A binder to this site on an actinomycete ArsR family transcriptional regulator faces a chemically mixed surface. Nonpolar side chains, the exposed backbone of a loop, and both acidic and basic groups all lie within the reach of one antibody Fv.

The target sequence is: MSGSIDARDVLALFARTRPLFTALGDERRQEIVVHLLESAAPRSVGDIAAHLELSQPATSHHLKILRDAGLLTVRRKGTLRLYDLNAAAYPDLLTPMGDLITLIISCASDLGEQPNDR

The starting design is: VH: QVQLQQSGPRLVRPSQTLSLTCAISGDSISNIFDGWSWIRQSPSRGLEWLGRTIYFPIWKNDYAVSVKSRITVNPDTSRNQFTLQLNSVTPEDTALYYCARHPRLIDDDPDSRMSYWGQGTLVTVSS VL: QSALTQPASVSGSPGQSITISCTGTSSDIGDYNFVNWYQQHPDKAPKVLLYEDDNRASGVSSRFSGSKSGNTASLTISGLQAEDQADYHCSSITSSNKLVFGGGTKLTVL

Predicted starting complex, target first:
Amino acid sequence: MSGSIDARDVLALFARTRPLFTALGDERRQEIVVHLLESAAPRSVGDIAAHLELSQPATSHHLKILRDAGLLTVRRKGTLRLYDLNAAAYPDLLTPMGDLITLIISCASDLGEQPNDR
Amino acid sequence: QVQLQQSGPRLVRPSQTLSLTCAISGDSISNIFDGWSWIRQSPSRGLEWLGRTIYFPIWKNDYAVSVKSRITVNPDTSRNQFTLQLNSVTPEDTALYYCARHPRLIDDDPDSRMSYWGQGTLVTVSS
Amino acid sequence: QSALTQPASVSGSPGQSITISCTGTSSDIGDYNFVNWYQQHPDKAPKVLLYEDDNRASGVSSRFSGSKSGNTASLTISGLQAEDQADYHCSSITSSNKLVFGGGTKLTVL
């Protein structure tokens, strides 16, 4: 057993990261994120809907899930609501996901390297 | 402050490769979602965007259709610079070449919305 | 050929207002395309004046304003001053995420 692993810490990391996994676990929401990654500017619901060939209500639903997870920002420009990547927040937002992955890999490595003549 | 300093030859023969370098000081080339572009200017064509590279923990390039078959933009994070290579040049590639920081994401800080441009390099393509 | 059409030149006297137009196809300037404006003095790189049609960049005088209607964007300079004499360029991000520029407008202050 690694002395650096605590089950409560693992559970806390899963709880902190669950909204991100839920938001990114949908194919259409992944396509929205990729579209915004490829975009040179913020995009409206209408533009995103047209690009993904979805209805505007379906697109708005996906955008809400991504925004609520902290992955997107929204702002007003005239009558438009413009969505973009919440990139400034990504270090703080995504570090727990990286920590969780690192912790799981470390745990697997500790189990595979049981002390003996290895 | 952020500065972009250009270097490279000012004369290139037809059919050769034009290579220019843009070195960045005062900031990192590896800021997520920052774009780094090459733009040229001539009296007959005005300003013309050639292409850009953007950092997404991996580098992604996008090129103007007019030069897509001949252009490569290469980041070099270890030297904090990026390069333009334009193959098979002709006299129509004679222009003043600029590199630019092309911020992709606009935030509430007005100073972070600035495009920073290099000083320009006049490149002549002739025999 | 420039993707966006600007007048080649415009002139005005100090204190006057002038407007520079920038016109494109619907895929280049339309409902989803934001226009930026740049000022370029002789022997200098362009400097951003306006972004997203009508937002002024940091340090840009309120004498500069922008608008967009249909497929045409406009830069208006009020209270014209001698230092406004420069080249002015518009740009847009196309529906395919390419950056395009207008041909440029030389402003002469009489």

All structures and binding effects described here come from computation, and none is measured. Binder residues carry HC (heavy chain) or LC (light chain), and numbering is sequential along each chain. Each variant is built on the best design so far, called the reference, which changes only where stated.

## Variant 1

HC F33R and HC F56T replace two aromatic rings. HC F33 rests against target L37, L85, A87 and Y90, and HC F56 against target L37. Predicted binding is essentially unchanged. The threonine keeps its contact, while the arginine only grazes target A88. Neither ring appears indispensable.

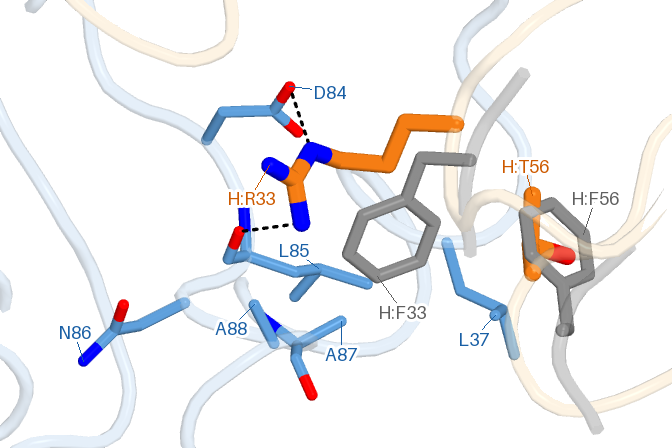
HC F33R and HC F56T near target L37, L85 and A87, with the old binder overlaid on the new pose (old side chains gray, new orange, target blue). These views use one predicted model apiece and draw its polar contacts as dashes; some don't hold up in repeat predictions, and the text doesn't count them.

## Variant 2

HC R52Y changes an arginine that brushes target E38 and A40, and HC F56L changes the ring beside target L37. The variant comes out far behind in the prediction. No reliable binding arrangement emerges, so contacts cannot explain the loss.

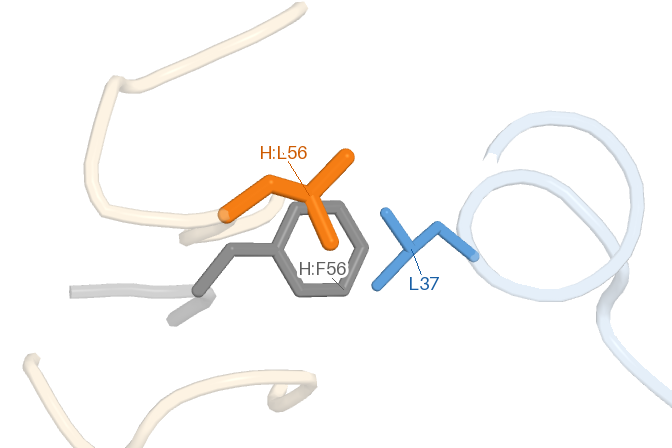
HC F56L beside target L37.

## Variant 3

HC R52I alters the same arginine, while HC L105Y replaces a leucine that just reaches target D84. Predicted binding is weaker. The tyrosine lies against target A41 and P42, the isoleucine finds no lasting partner, and LC N97 loses its packing with target S39. Both variants lacking HC R52 fall behind, suggesting that it matters despite its faint contacts, though neither isolates it.

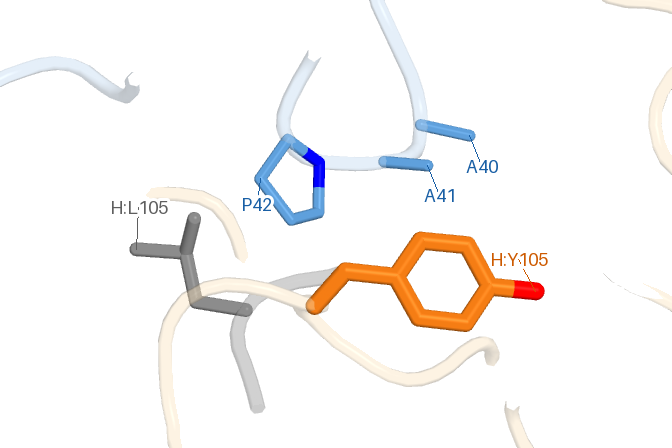
HC L105Y near target A40, A41 and P42, with the old binder overlaid on the new pose.

## Variant 4

HC F33V shrinks the side chain on the target's nonpolar patch. LC N97G removes one that meets target S39 and hydrogen-bonds to R43 and the A40 backbone. The variant draws level in silico. The valine retains target A87, the glycine skims the loop, and LC T94 gains a backbone hydrogen bond with target R43, which may offset the losses.

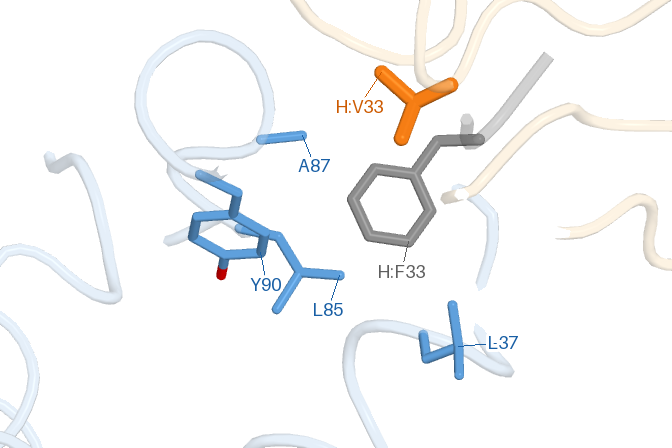
HC F33V with target L37, L85, A87 and Y90.

## Variant 5

HC I54R and LC N33Y replace residues with no consistent target contact. This variant is predicted to bind more tightly and becomes the reference.

The arginine hydrogen-bonds to the backbone of target E38 and S39 and lies against A40, while the tyrosine both packs against and hydrogen-bonds to target D47. Longer side chains plausibly bring donors within reach of these acceptors, though the credit cannot be divided. Elsewhere, HC L105 settles against target D84, LC T94 gains its backbone bond with target R43, and HC F33 leaves target L37 and Y90.

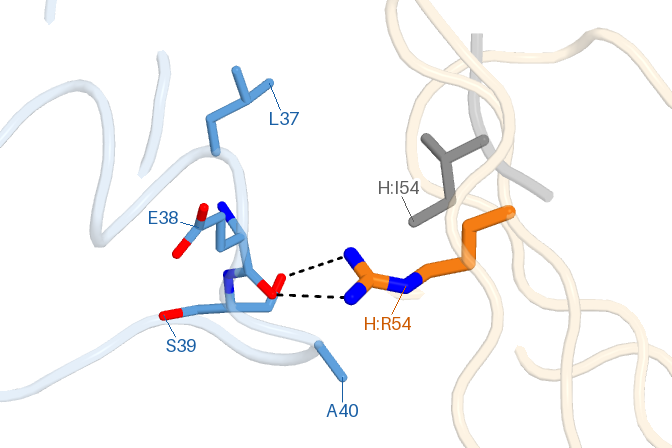
HC I54R with target L37, E38, S39 and A40.

## Variant 6

HC K60H changes a lysine now only grazing target E38. HC R104L replaces an arginine that forms a salt bridge with target D84 and hydrogen-bonds to the L36 and S39 backbone. Predicted binding is much weaker. Both new residues make only glancing contacts, and the bonds from HC R54 to target S39 and LC T94 to target R43 disappear. The likelier cause is the leucine, whose side chain offers neither charge nor donors.

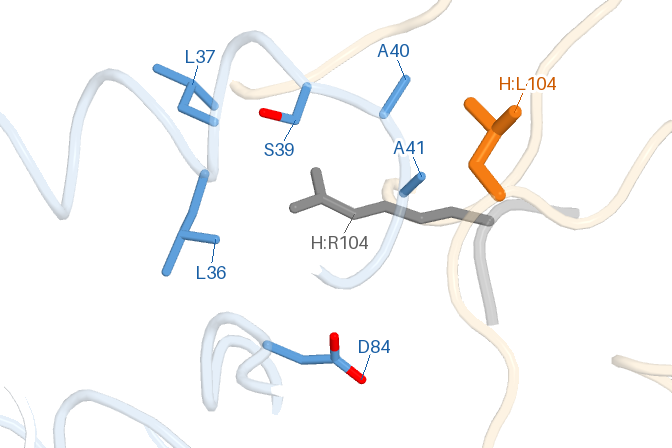
HC R104L near target L36, S39 and D84.

## Variant 7

HC L105E puts an acid where leucine rests on target D84. LC N97H enlarges an asparagine now hydrogen-bonded to target R43 and the E38 and A40 backbone. The pair underperforms by a wide margin in silico. The glutamate forms a salt bridge with target R75, but the histidine sits against target E38 and S39 without those hydrogen bonds. Their loss, or repulsion from target D84, may outweigh the new bridge.

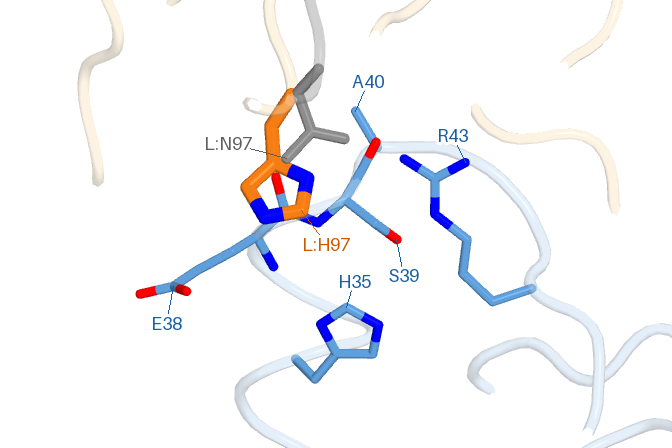
LC N97H near target E38, S39, A40 and R43.

## Variant 8

HC R104T shortens the partner of target D84. LC E52R reverses the charge of a residue that pairs with target R75 and makes a backbone hydrogen bond with K77. The variant is predicted to bind far more weakly, and its placement is uncertain. Removing salt bridges from both chains, while aiming a positive charge at a basic strand, is a plausible cause.

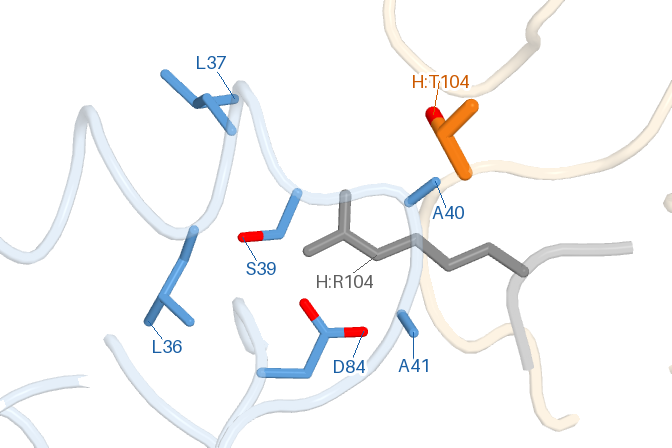
HC R104T with target L36, S39 and D84.

## Variant 9

LC N55D charges a residue hydrogen-bonded to target K77, and LC N97S trims the asparagine bonded to target E38, A40 and R43. The variant comes out ahead in the prediction and is the new reference.

The aspartate forms a salt bridge with target K77. The serine fits against target S39 and A40 and keeps the A40 and R43 bonds. HC R54 also reaches the target L37 backbone, while HC L105 leaves target D84. Better charge pairing, an easier fit at the loop, or both could account for the gain.

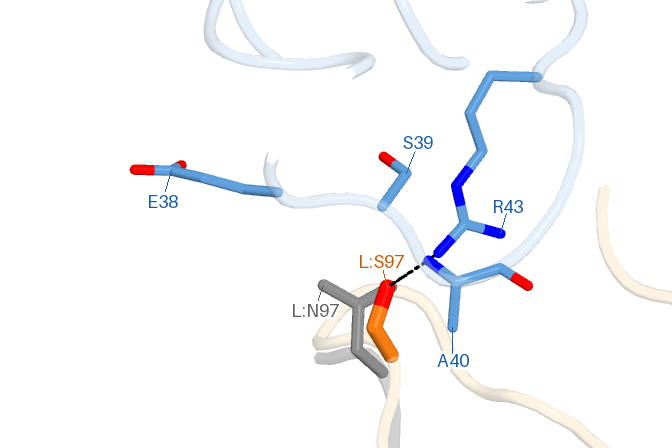
LC N97S with target E38, S39, A40 and R43.

## Variant 10

HC F56H changes the ring now lying on target L37, L85 and A87. HC L105A shortens a leucine that brushes target P42 and R75. This variant outperforms the reference in silico and replaces it.

The histidine keeps target L85 and A87, and the alanine hardly meets the target. HC P57 now rests on target A87 and Y90, and HC I58 on target L37. The smaller side chains may let their neighbours settle onto the nonpolar patch.

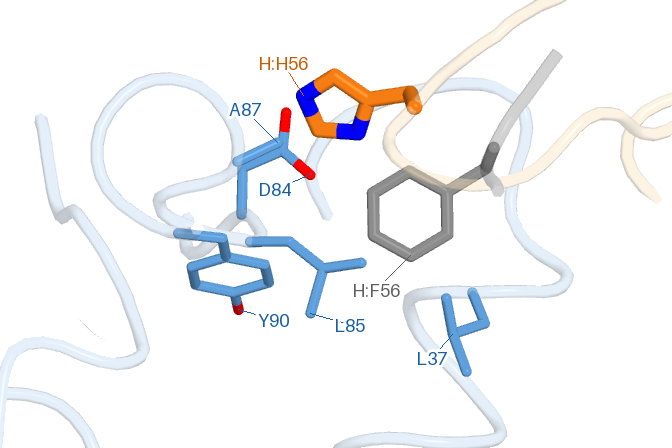
HC F56H near target L37, L85, A87 and Y90.

## Variant 11

HC I32L reshapes a residue touching target A87 and A88, and LC Y33I replaces the tyrosine bonded to target D47. Predicted binding weakens. The leucine preserves its contacts, whereas the isoleucine loses target D47 and only skims R43. The missing tyrosine is therefore the likelier cause.

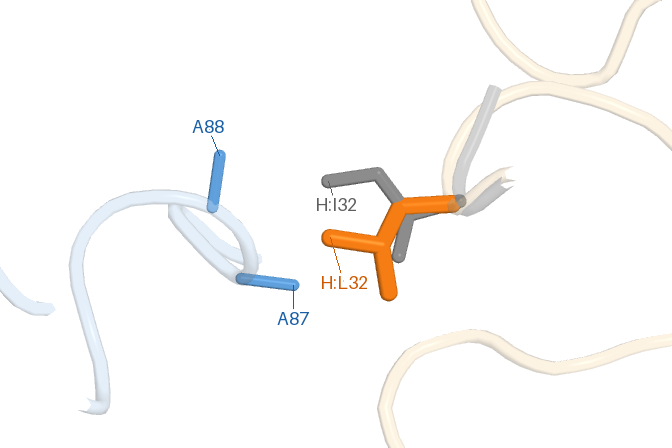
HC I32L beside target A87 and A88.

## Variant 12

LC D54E and LC D55I alter aspartates that each form a salt bridge with target K77. The prediction hardly moves. The glutamate maintains its bridge, while the isoleucine makes little contact. One acid at these positions may suffice, which cautions against crediting variant 9 to LC N55D alone.

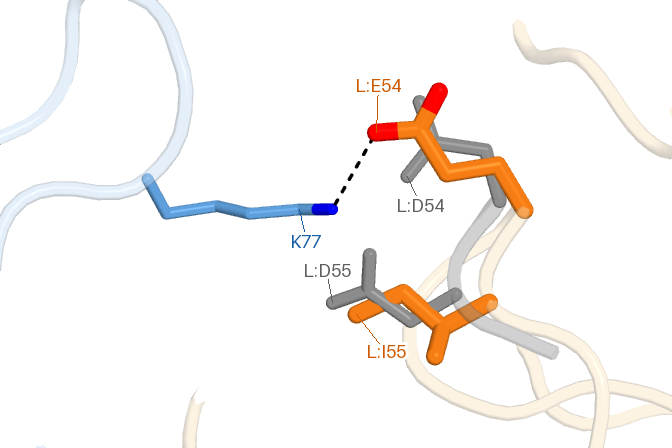
LC D54E and LC D55I beside target K77.

## Variant 13

HC H56Y enlarges the ring on target L85 and A87, and LC D55N neutralizes a partner of target K77. The variant comes out behind in the prediction. The asparagine still hydrogen-bonds to that lysine, but the tyrosine merely brushes target L37, and HC P57 loses target A87 and Y90. Since variant 12 tolerates losing LC D55, disrupted packing seems the better explanation.

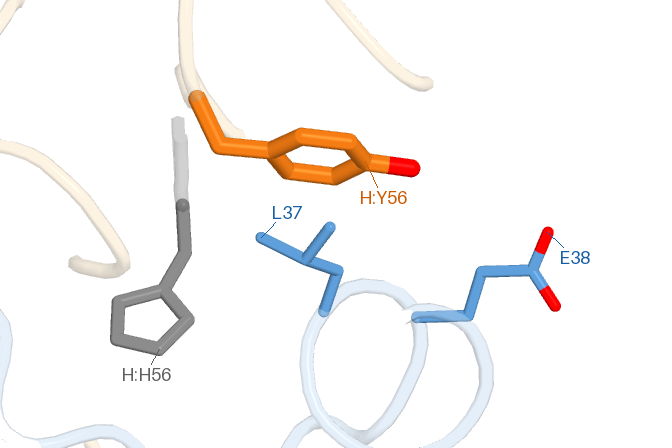
HC H56Y near target L37 and E38, with the old binder overlaid on the new pose.

## Variant 14

HC R104Q neutralizes the arginine engaging target S39, A40, A41 and D84. LC T94W adds bulk at a residue making a backbone hydrogen bond with target R43. Predicted binding is far weaker. Both replacements touch the target only lightly, and HC R54, HC H56 and LC Y33 each lose packing. Glutamine's polarity apparently cannot stand in for arginine's charge and reach, though the tryptophan may contribute.

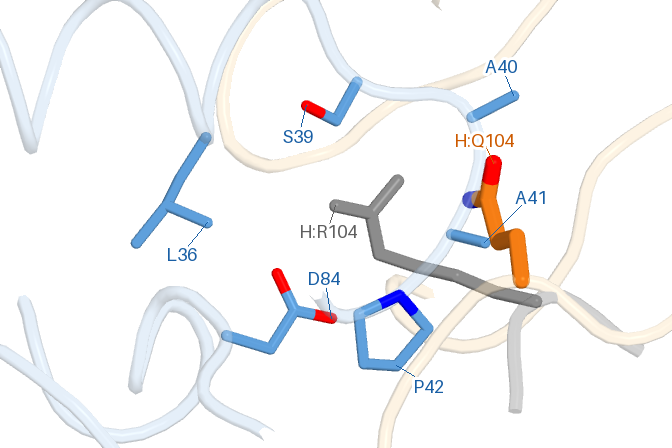
HC R104Q near target S39, A40, A41 and D84.

## Variant 15

HC I106Q changes a residue grazing target R75, and LC F34D replaces a ring nestled against target K77, L80 and L82. The variant underperforms heavily in silico, leaving no dependable structure to inspect. One likely cost is exchanging nonpolar packing for a charge beside leucines.

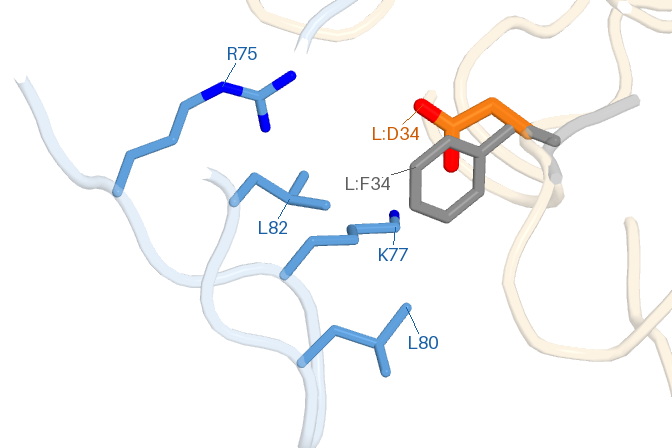
LC F34D with target R75, K77, L80 and L82, with the variant overlaid on the reference pose.

## The resulting design

Variant 10 is the best overall and is predicted to bind far more tightly than the start. It carries the substitutions HC I54R, F56H and L105A, and LC N33Y, N55D and N97S.

Its sequence is: VH: QVQLQQSGPRLVRPSQTLSLTCAISGDSISNIFDGWSWIRQSPSRGLEWLGRTRYHPIWKNDYAVSVKSRITVNPDTSRNQFTLQLNSVTPEDTALYYCARHPRAIDDDPDSRMSYWGQGTLVTVSS VL: QSALTQPASVSGSPGQSITISCTGTSSDIGDYYFVNWYQQHPDKAPKVLLYEDDDRASGVSSRFSGSKSGNTASLTISGLQAEDQADYHCSSITSSSKLVFGGGTKLTVL

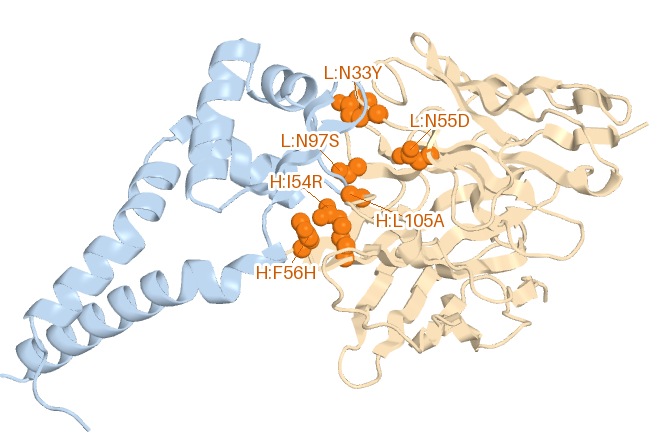
The final complex, with the target pale blue, the binder pale orange and side chains that differ from the start as orange spheres.

## What this target wants

Because the substitutions come in pairs, preferences at single positions remain inferences. Along the target's L37 to R43 stretch, the predictions favor hydrogen-bond donors: arginine at HC 54, a small polar residue such as serine at LC 97, and arginine at HC 104, which also pairs with target D84. Every variant lacking HC R104 falls far behind.

On the target's strands, they favor acids at LC 52 and LC 54 facing R75 and K77, with another at LC 55 apparently optional, and phenylalanine at LC 34 against target L80 and L82. Tyrosine at LC 33 suits target D47. The nonpolar patch around target L37 and A87 is covered by HC I32, H56, P57 and I58, and a small residue at HC 105 is enough.

The predictions argue against replacing HC R52 or HC R104, reversing the charge at LC 52, putting an acid at LC 34 or HC 105, and adding bulk at HC 56, LC 94 or LC 97.